Mutating a minibinder against a nuclear transport factor 2 family protein

The surface covered by this 71-residue minibinder spanned helices, strands and loops of its target, a nuclear transport factor 2 family protein from Chryseobacterium. It mixed aromatic and aliphatic side chains with charged ones, and the binder met it with two helices, a loop and parts of its strands.

Target sequence: MKSLIFLLLLSFNLSFAQTQDEINLRRLANEYTSLLNSAGKEEQLYKMFFGDVQVSGIFTQRSFAKRRERIPDVSQIYTQDYKTFISGFKKYQSENKTDHVKIMTDGEIASVVSDYSCFYKDVMEHWGKEILTFVKINDEWKISAITFSVELAHHFKQPSLQERTKKQ

Starting binder sequence: GTETLRLRADSKEKLGDLKQAAALGYSDDVYIAKITRIGEDDFIVDVALDKDGLSDAEIEEYKETYRYLVS

This is the structural model for those sequences.
């Protein structure tokens, strides 16, 4: 009787810990986007990162094909260190919106996958998937990598949230 | 037609900012047409703006933004 109750209480605490990680990771992903969209605040945003983090954007095959029609020498993949990426994003006055967030974690590492859209002066320029990779260091989640895909909105309209979340 | 905005990027960081804006942050109608190296970390960058795809207001907004990137 007492051993069964202890096992049930332990199982509940482990389930609660996993739920808390997902709540924290969702909050941190929202904080990243909010700070990225803000004027200034680079030093606060940099504190969310661990190590020499690279930010990589990759054109989808169809968007890459369209970009090459005008610019034959364009690269499909663009990689920058995170401080250069953030500086350019803020100087360009870009704004990201995210939704359809999915989180995978074992409590040590995490992947936060979102649908994103990037705007310039209230016009969507590109959209795709964004992956924030997190690691837990000293009981704090830190970003260790960012990867995102690029669809050119002028050529390929982002489907509605309903269409993007429809079950097969 | 096409309008050309000629900019000077006098650091690798400024060149990187222009390249990022060209690759990820604007339409097919605003792009880098030419990069000319004039020194160790000193570049002339020609940005093309396609008037057929952009309004006059959009052209002026892109010019202001690109000038700021190298300021």
């Amino acid at each position: 009787m007492k051993s069964l109750i202890f096992l049930l209480l332990l199982s509940f605490n482990l389930s609660f810990a996993q739920t808390q990680d997902e709540i924290n990771l969702r909050r941190l992903a929202n904080e990243y986007t909010s700070l990225l969209n803000s004027a200034g605040k680079e030093e606060q945003l940099y504190k969310m990162f661990f190590g020499d983090v690279q930010v990589s954007g990759i054109f989808t095959q169809r968007s890459f094909a369209k970009r090459r029609e005008r610019i034959p020498d364009v690269s499909q993949i663009y990689t920058q260190d995170y401080k250069t990426f953030i500086s350019g994003f803020k100087k360009y006055q870009s704004e990201n919106k995210t939704d359809h967030v999915k989180i995978m974690t074992d409590g040590e590492i995490a992947s936060v996958v979102s649908d994103y859209s990037c705007f310039y002066k209230d016009v969507m320029e590109h959209w795709g998937k964004e992956i924030l990779t997190f690691v837990k260091i000293n009981d704090e989640w830190k970003i260790s990598a960012i990867t995102f895909s690029v669809e050119l909105a002028h050529h390929f309209k982002q489907p509605s949230l309903q269409e993007r979340t429809k079950k097969q | 037609g096409t309008e050309t905005l000629r900019l000077r990027a006098d650091s690798k960081e400024k060149l990187g900012d222009l390249k990022q804006a060209a690759a990820l942050g604007y339409s097919d109608d605003v792009y880098i047409a030419k990069i000319t190296r004039i020194g160790e970390d000193d570049f002339i960058v020609d940005v093309a703006l396609d008037k057929d795809g952009l309004s006059d207001a959009e052209i002026e907004e892109y010019k202001e933004t690109y000038r700021y990137l190298v300021s």

All structures and effects on binding described here were computed, not measured in a laboratory. Each trial made one mutation in the working design, meaning the best design up to that point, and only improvements were carried forward.

In the first trial, the Asp50 to Glu variant showed reduced predicted binding. Asp50, on the binder's third strand, had formed a salt bridge with target Arg70, whereas glutamate only rested against it. The charge was the same, so the extra methylene probably misplaced the carboxylate.

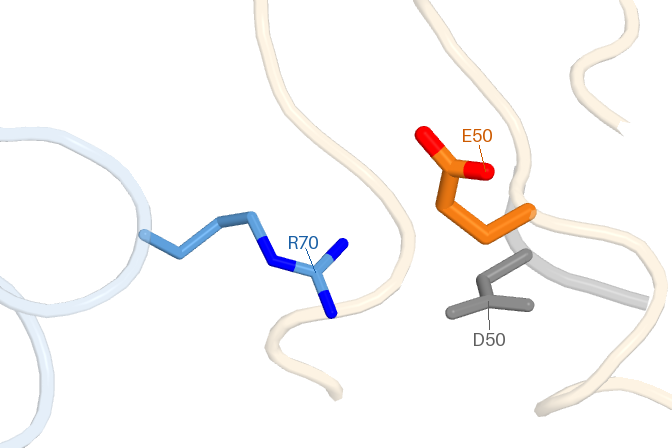
Asp50 to Glu beside target Arg70, with the old side chain in gray, the new one in orange and the target in blue. Throughout, dashed lines are the polar contacts of just the one model drawn; the text follows the consensus of the predictions, so the two can differ.

With Asp28 to His, modelled binding was impaired. This binder loop aspartate had made a salt bridge with target Arg67 and a hydrogen bond to target His155. The histidine could not be placed reliably, but losing a negative charge beside an arginine was a plausible cost.

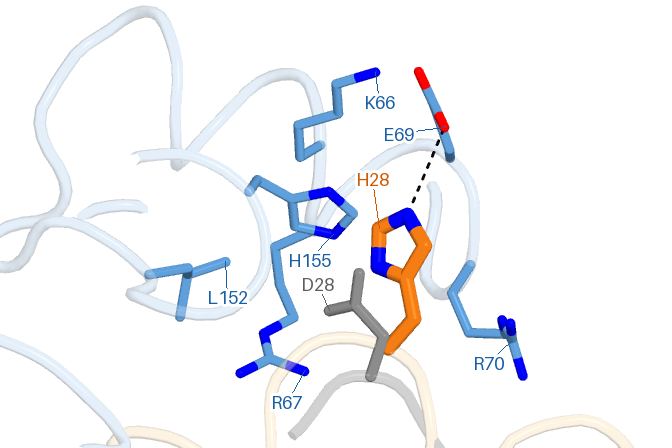
Asp28 to His, with target residues including Arg67, Arg70 and His155.

The Ala23 to Leu variant was predicted to bind more weakly. Ala23, in the binder's first helix, had lain against target Tyr78; leucine instead made a backbone hydrogen bond to target Arg67. Binder Thr65 also lost target Tyr120, and binder Leu69 lost target Tyr92, suggesting that the added bulk shifted the binder.

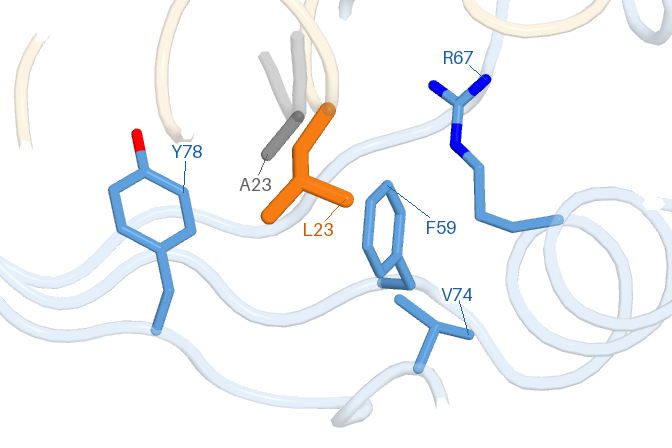
Ala23 to Leu, with target Phe59, Arg67, Val74 and Tyr78.

The prediction placed Leu69 to Ile below the working design. From the binder's second helix, leucine had packed against target Lys91 and Tyr92, while isoleucine made only a backbone hydrogen bond to that lysine. Although the two are isomers, branching nearer the backbone apparently spoiled the fit.

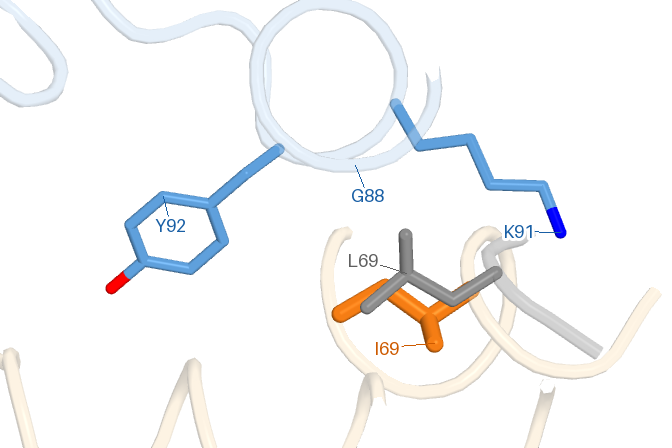
Leu69 to Ile, with target Gly88, Lys91 and Tyr92.

Given Leu24 to Lys, computed binding dropped sharply. Leu24, in the binder's first helix, had nestled against His126, Phe148 and Val150 on the target's strands. The lysine's position was uncertain, but burying a charge on this largely nonpolar patch would be expected to be costly.

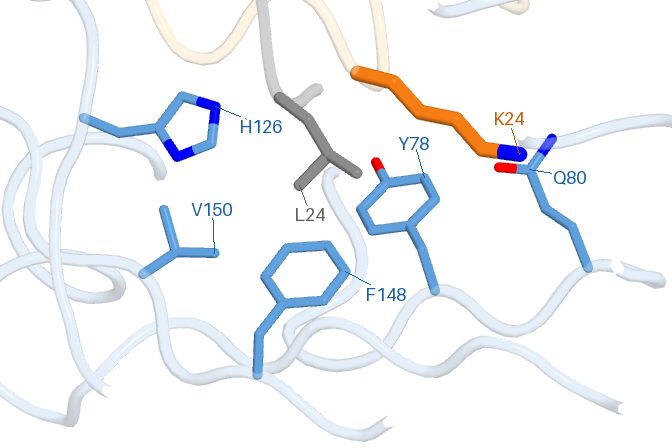
Leu24 to Lys, with target residues including His126, Phe148 and Val150.

Leu24 to Gln read as a probable loss in predicted affinity. Glutamine likewise had no dependable placement to compare with leucine's packing. It is uncharged, so the trouble at this position seemed to go beyond charge, perhaps to polarity or shape.

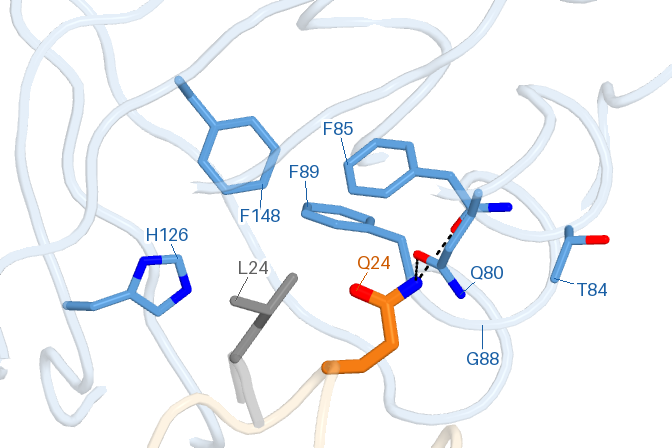
Leu24 to Gln, with target residues including Phe85, His126 and Phe148.

The Tyr26 to Ser variant showed improved predicted binding and became the working design. In the binder's loop, tyrosine had leaned on target Glu125 and made a backbone hydrogen bond to it. Serine made a backbone hydrogen bond to target Arg67 instead. The smaller residue may have let the loop settle toward that arginine.

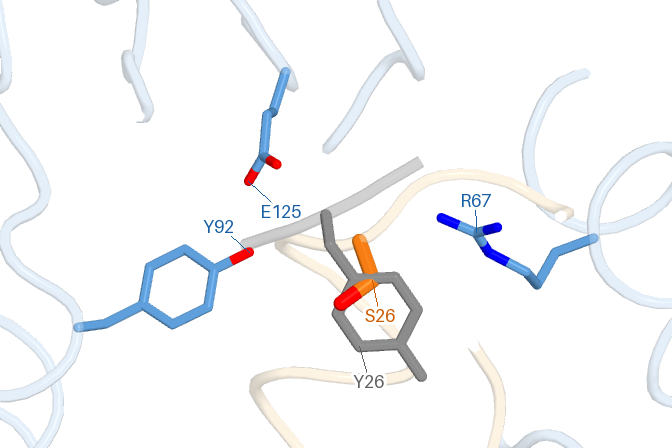
Tyr26 to Ser, with target Arg67, Tyr92 and Glu125.

Under Ala21 to Lys, modelled binding was severely impaired. This position in the binder's first helix kept its contact with target Tyr92 and gained a salt bridge to target Glu125. Other contacts rearranged: binder Asp17 traded target Gln80 for Lys91, binder Glu13 left target Thr84, and binder Ser27 lost its backbone hydrogen bond to target Arg67. Making room for lysine probably cost more than the new pairings returned.

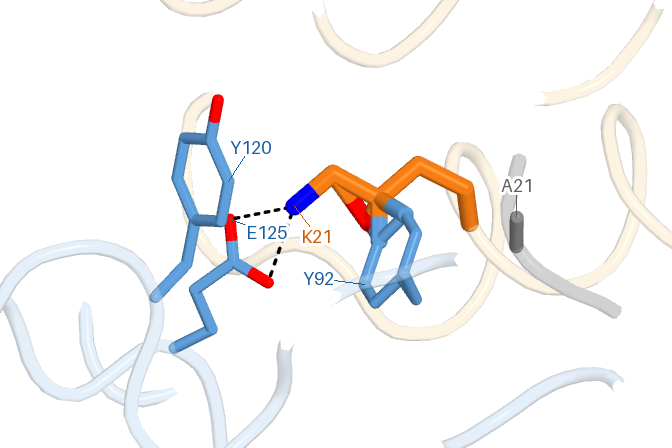
Ala21 to Lys, with target Tyr92, Tyr120 and Glu125.

All told, the Ala21 to Arg variant was predicted to bind far more weakly. Arginine also paired with target Glu125, and it touched target Tyr120 as well as Tyr92. Again, binder Glu13 and Asp17 let go of target Thr84 and Gln80, respectively. Both results suggested that a long, positive side chain did not suit this site, even with a salt bridge available.

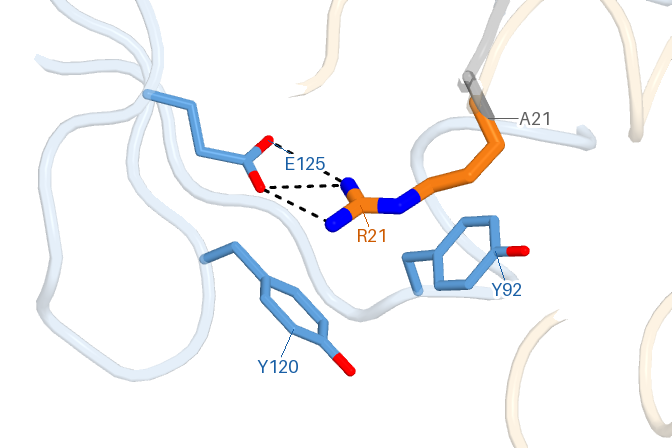
Ala21 to Arg, with target Tyr92, Tyr120 and Glu125.

The prediction put Asp17 to Trp far above the working design, and it was carried forward alongside Ser26. Aspartate, in the binder's first helix, had hydrogen-bonded to target Gln80. Tryptophan lay across target Ser87, Gly88 and Lys91 and hydrogen-bonded to the serine. Glycine leaves an open patch on a helix, which probably suited the broad indole ring. Binder Glu13 and Gln20 gained hydrogen bonds to the same helix, although binder Leu24 lost touch with target Phe59 and Val150.

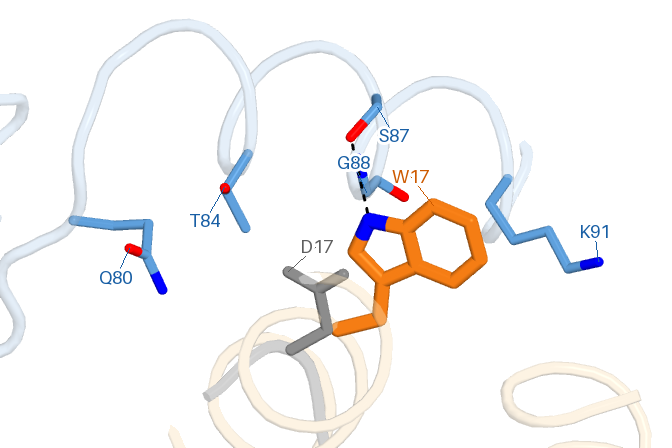
Asp17 to Trp, with target Gln80, Thr84, Ser87, Gly88 and Lys91.

Computed binding stayed about level with Asp29 to Asn. This binder loop residue exchanged its salt bridge with target Arg70 for a hydrogen bond, and binder Ser27 lost its backbone bond to target Arg67. The charge seemed dispensable, perhaps because binder Asp50 also paired with target Arg70.

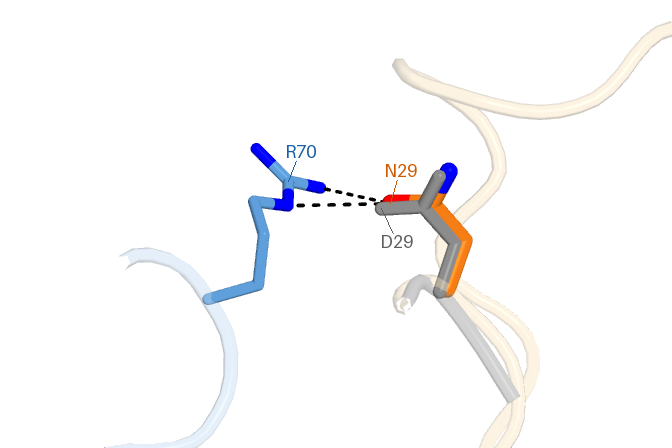
Asp29 to Asn, with target Arg70.

Gly53 to Thr probably made no real difference to predicted affinity. Both residues, in a binder loop, only grazed target Arg70, as expected at the rim of an interface. Binder Ala23 lost its contact with target Tyr78 at no evident cost.

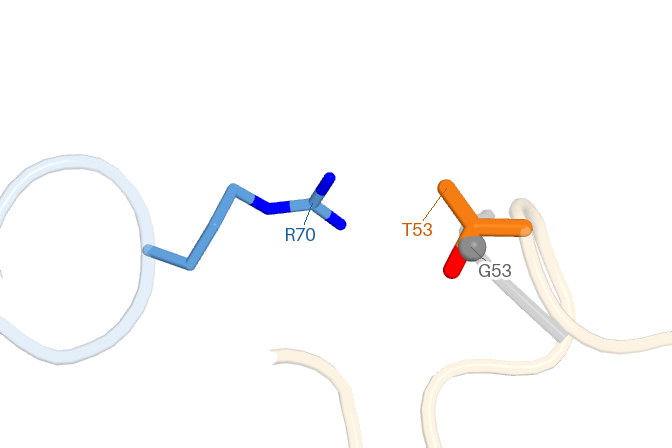
Gly53 to Thr, with target Arg70.

The Gly16 to Val variant showed essentially unchanged predicted binding. Glycine, in the binder's first helix, had scarcely reached target Gln80 and Thr84, and valine packed against both. However, binder Glu13 and Trp17 gave up their hydrogen bonds to target Ser87 for contacts with target Thr84, so gains and losses may have cancelled.

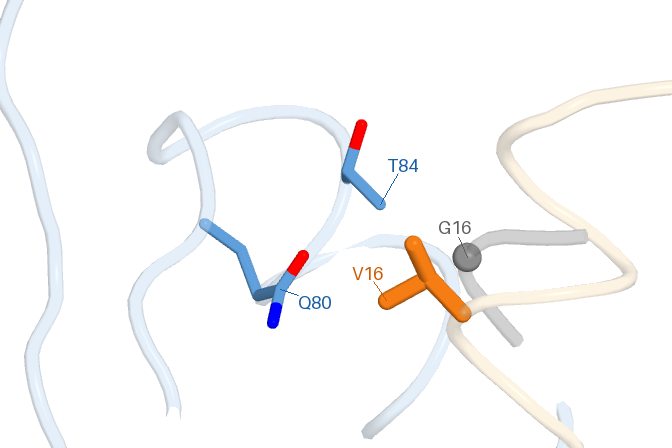
Gly16 to Val, with target Gln80 and Thr84.

Modelled binding was impaired by Gln20 to Asp. From the binder's first helix, glutamine had packed against target Tyr78, Phe85 and Gly88 and hydrogen-bonded to the phenylalanine's backbone. Aspartate bonded to target Tyr78 and Gln80 but no longer reached the target helix, while binder Ala21 and Ala23 lost their packing. A shorter, charged side chain probably suited these aromatic surroundings poorly.

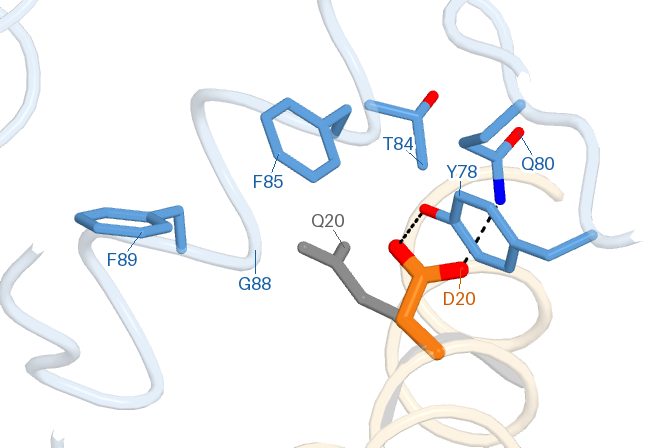
Gln20 to Asp, with target residues including Tyr78, Gln80 and Phe85.

The prediction set Thr65 to Val about level with the working design. Both residues, in the binder's second helix, rested on target Tyr92, suggesting that their shared shape mattered more than the hydroxyl. The salt bridge between binder Glu61 and target Lys121 disappeared without a clear penalty.

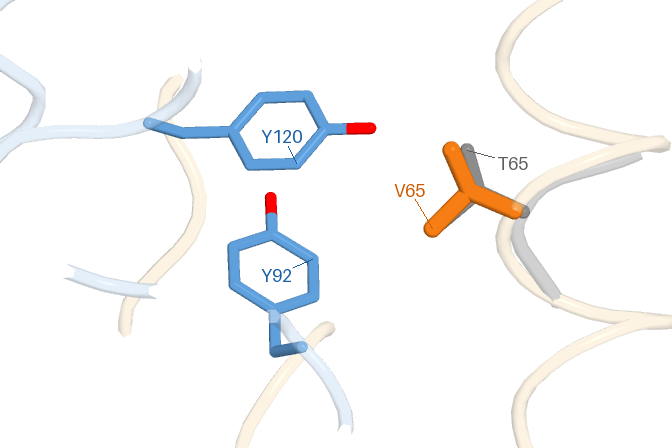
Thr65 to Val, with target Tyr92 and Tyr120.

Given Gln20 to Ile, computed binding held roughly steady. Isoleucine packed against target Tyr78 and Gln80, giving up glutamine's contacts with target Phe85 and Gly88, and binder Trp17 moved its hydrogen bond from target Ser87 to the backbone of target Thr84. Nonpolar packing may have compensated in a way that aspartate could not.

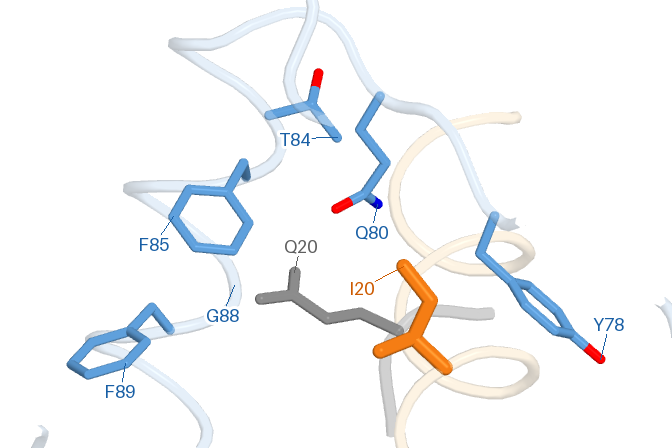
Gln20 to Ile, with target residues including Tyr78, Gln80 and Phe85.

Leu24 to Met came out as a likely loss in predicted affinity. Methionine retained leucine's contacts with target Tyr78, His126 and Phe148 and added target Val150, so the local contacts did not explain the result. Elsewhere, binder Tyr68 lost its hydrogen bond to the backbone of target Lys91. Taken with lysine and glutamine, this suggested a preference for leucine's branched, nonpolar shape.

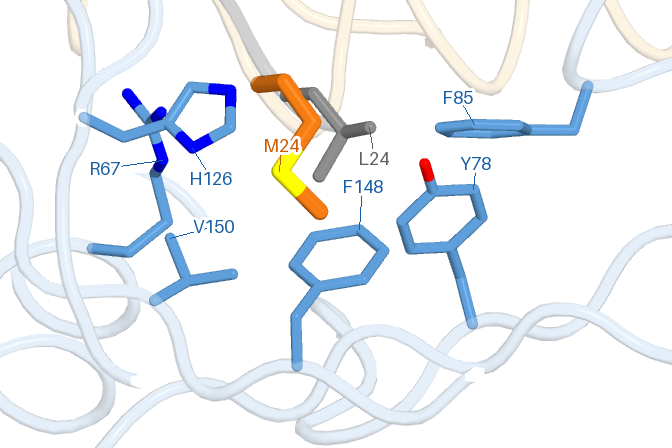
Leu24 to Met, with target residues including Tyr78, His126, Phe148 and Val150.

The Asp28 to Glu variant showed reduced binding in the prediction. Glutamate kept the contacts with target Arg70 and His155 but lost the salt bridge to target Arg67, and binder Gly25 and Ser27 lost their backbone hydrogen bonds to that residue. As at binder position 50, the acid's length seemed to matter along with its charge.

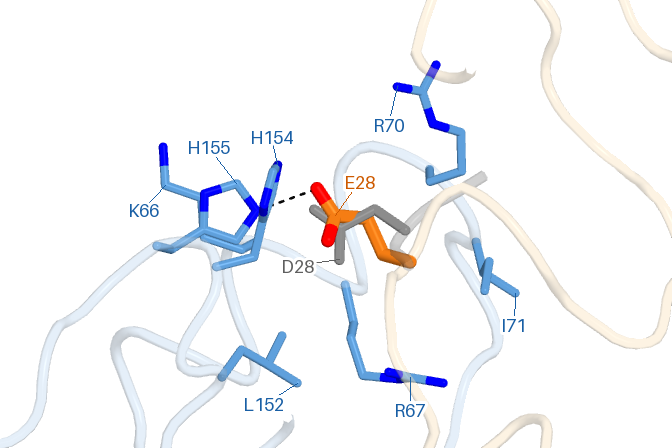
Asp28 to Glu, with target residues including Arg67, Arg70 and His155.

Under Glu61 to Lys, modelled binding was preserved. Glutamate, in the binder's second helix, had formed a salt bridge with target Lys121, whereas lysine merely brushed target Tyr120. Tolerance of a reversed charge implied that this bridge contributed little.

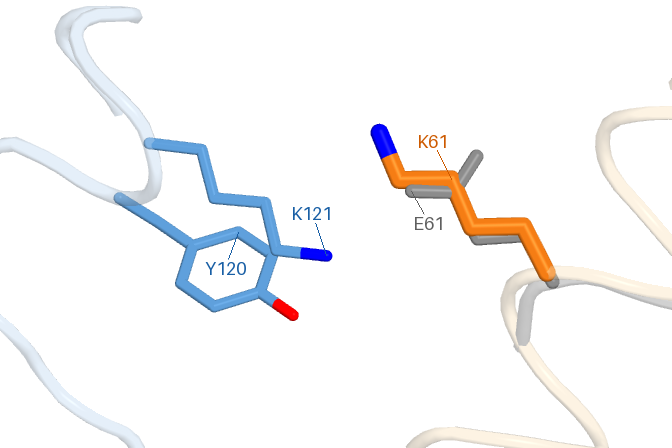
Glu61 to Lys, with target Tyr120 and Lys121.

The best design overall carried Tyr26 to Ser and Asp17 to Trp. It was predicted to bind far better than the starting design, and its interface was modelled with confidence.

Final binder sequence: GTETLRLRADSKEKLGWLKQAAALGSSDDVYIAKITRIGEDDFIVDVALDKDGLSDAEIEEYKETYRYLVS

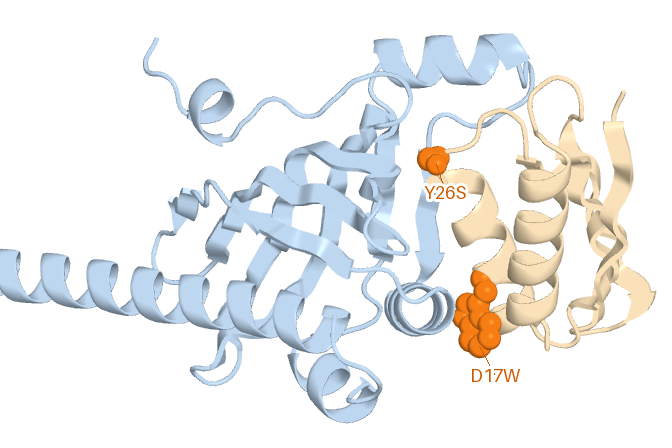
The final complex, with the target in pale blue, the binder in pale orange and the mutated side chains, Trp17 and Ser26, as orange spheres.

Against this target, the predictions favored an interface built around the binder's first helix: tryptophan at position 17 over target Ser87, Gly88 and Lys91, and leucine at 24 against target Tyr78, His126 and Phe148. Small alanines were preferred at binder positions 21 and 23, facing target Tyr92 and Tyr78, while position 20 accepted glutamine or isoleucine. Elsewhere in the binder, they favored serine over tyrosine at 26, aspartates at 28 and 50 to pair with target Arg67 and Arg70, and leucine at 69 against target Tyr92. Binder positions 16, 29, 53, 61 and 65 each tolerated the one replacement tried, without gain.

The predictions argued most strongly against long, positive side chains at binder positions 21 and 24. They also disfavored extra bulk at 23, aspartate at 20, glutamine at 24 and histidine at 28. Even conservative swaps were best avoided at the sensitive positions, whether glutamate at 28 or 50, methionine at 24 or isoleucine at 69.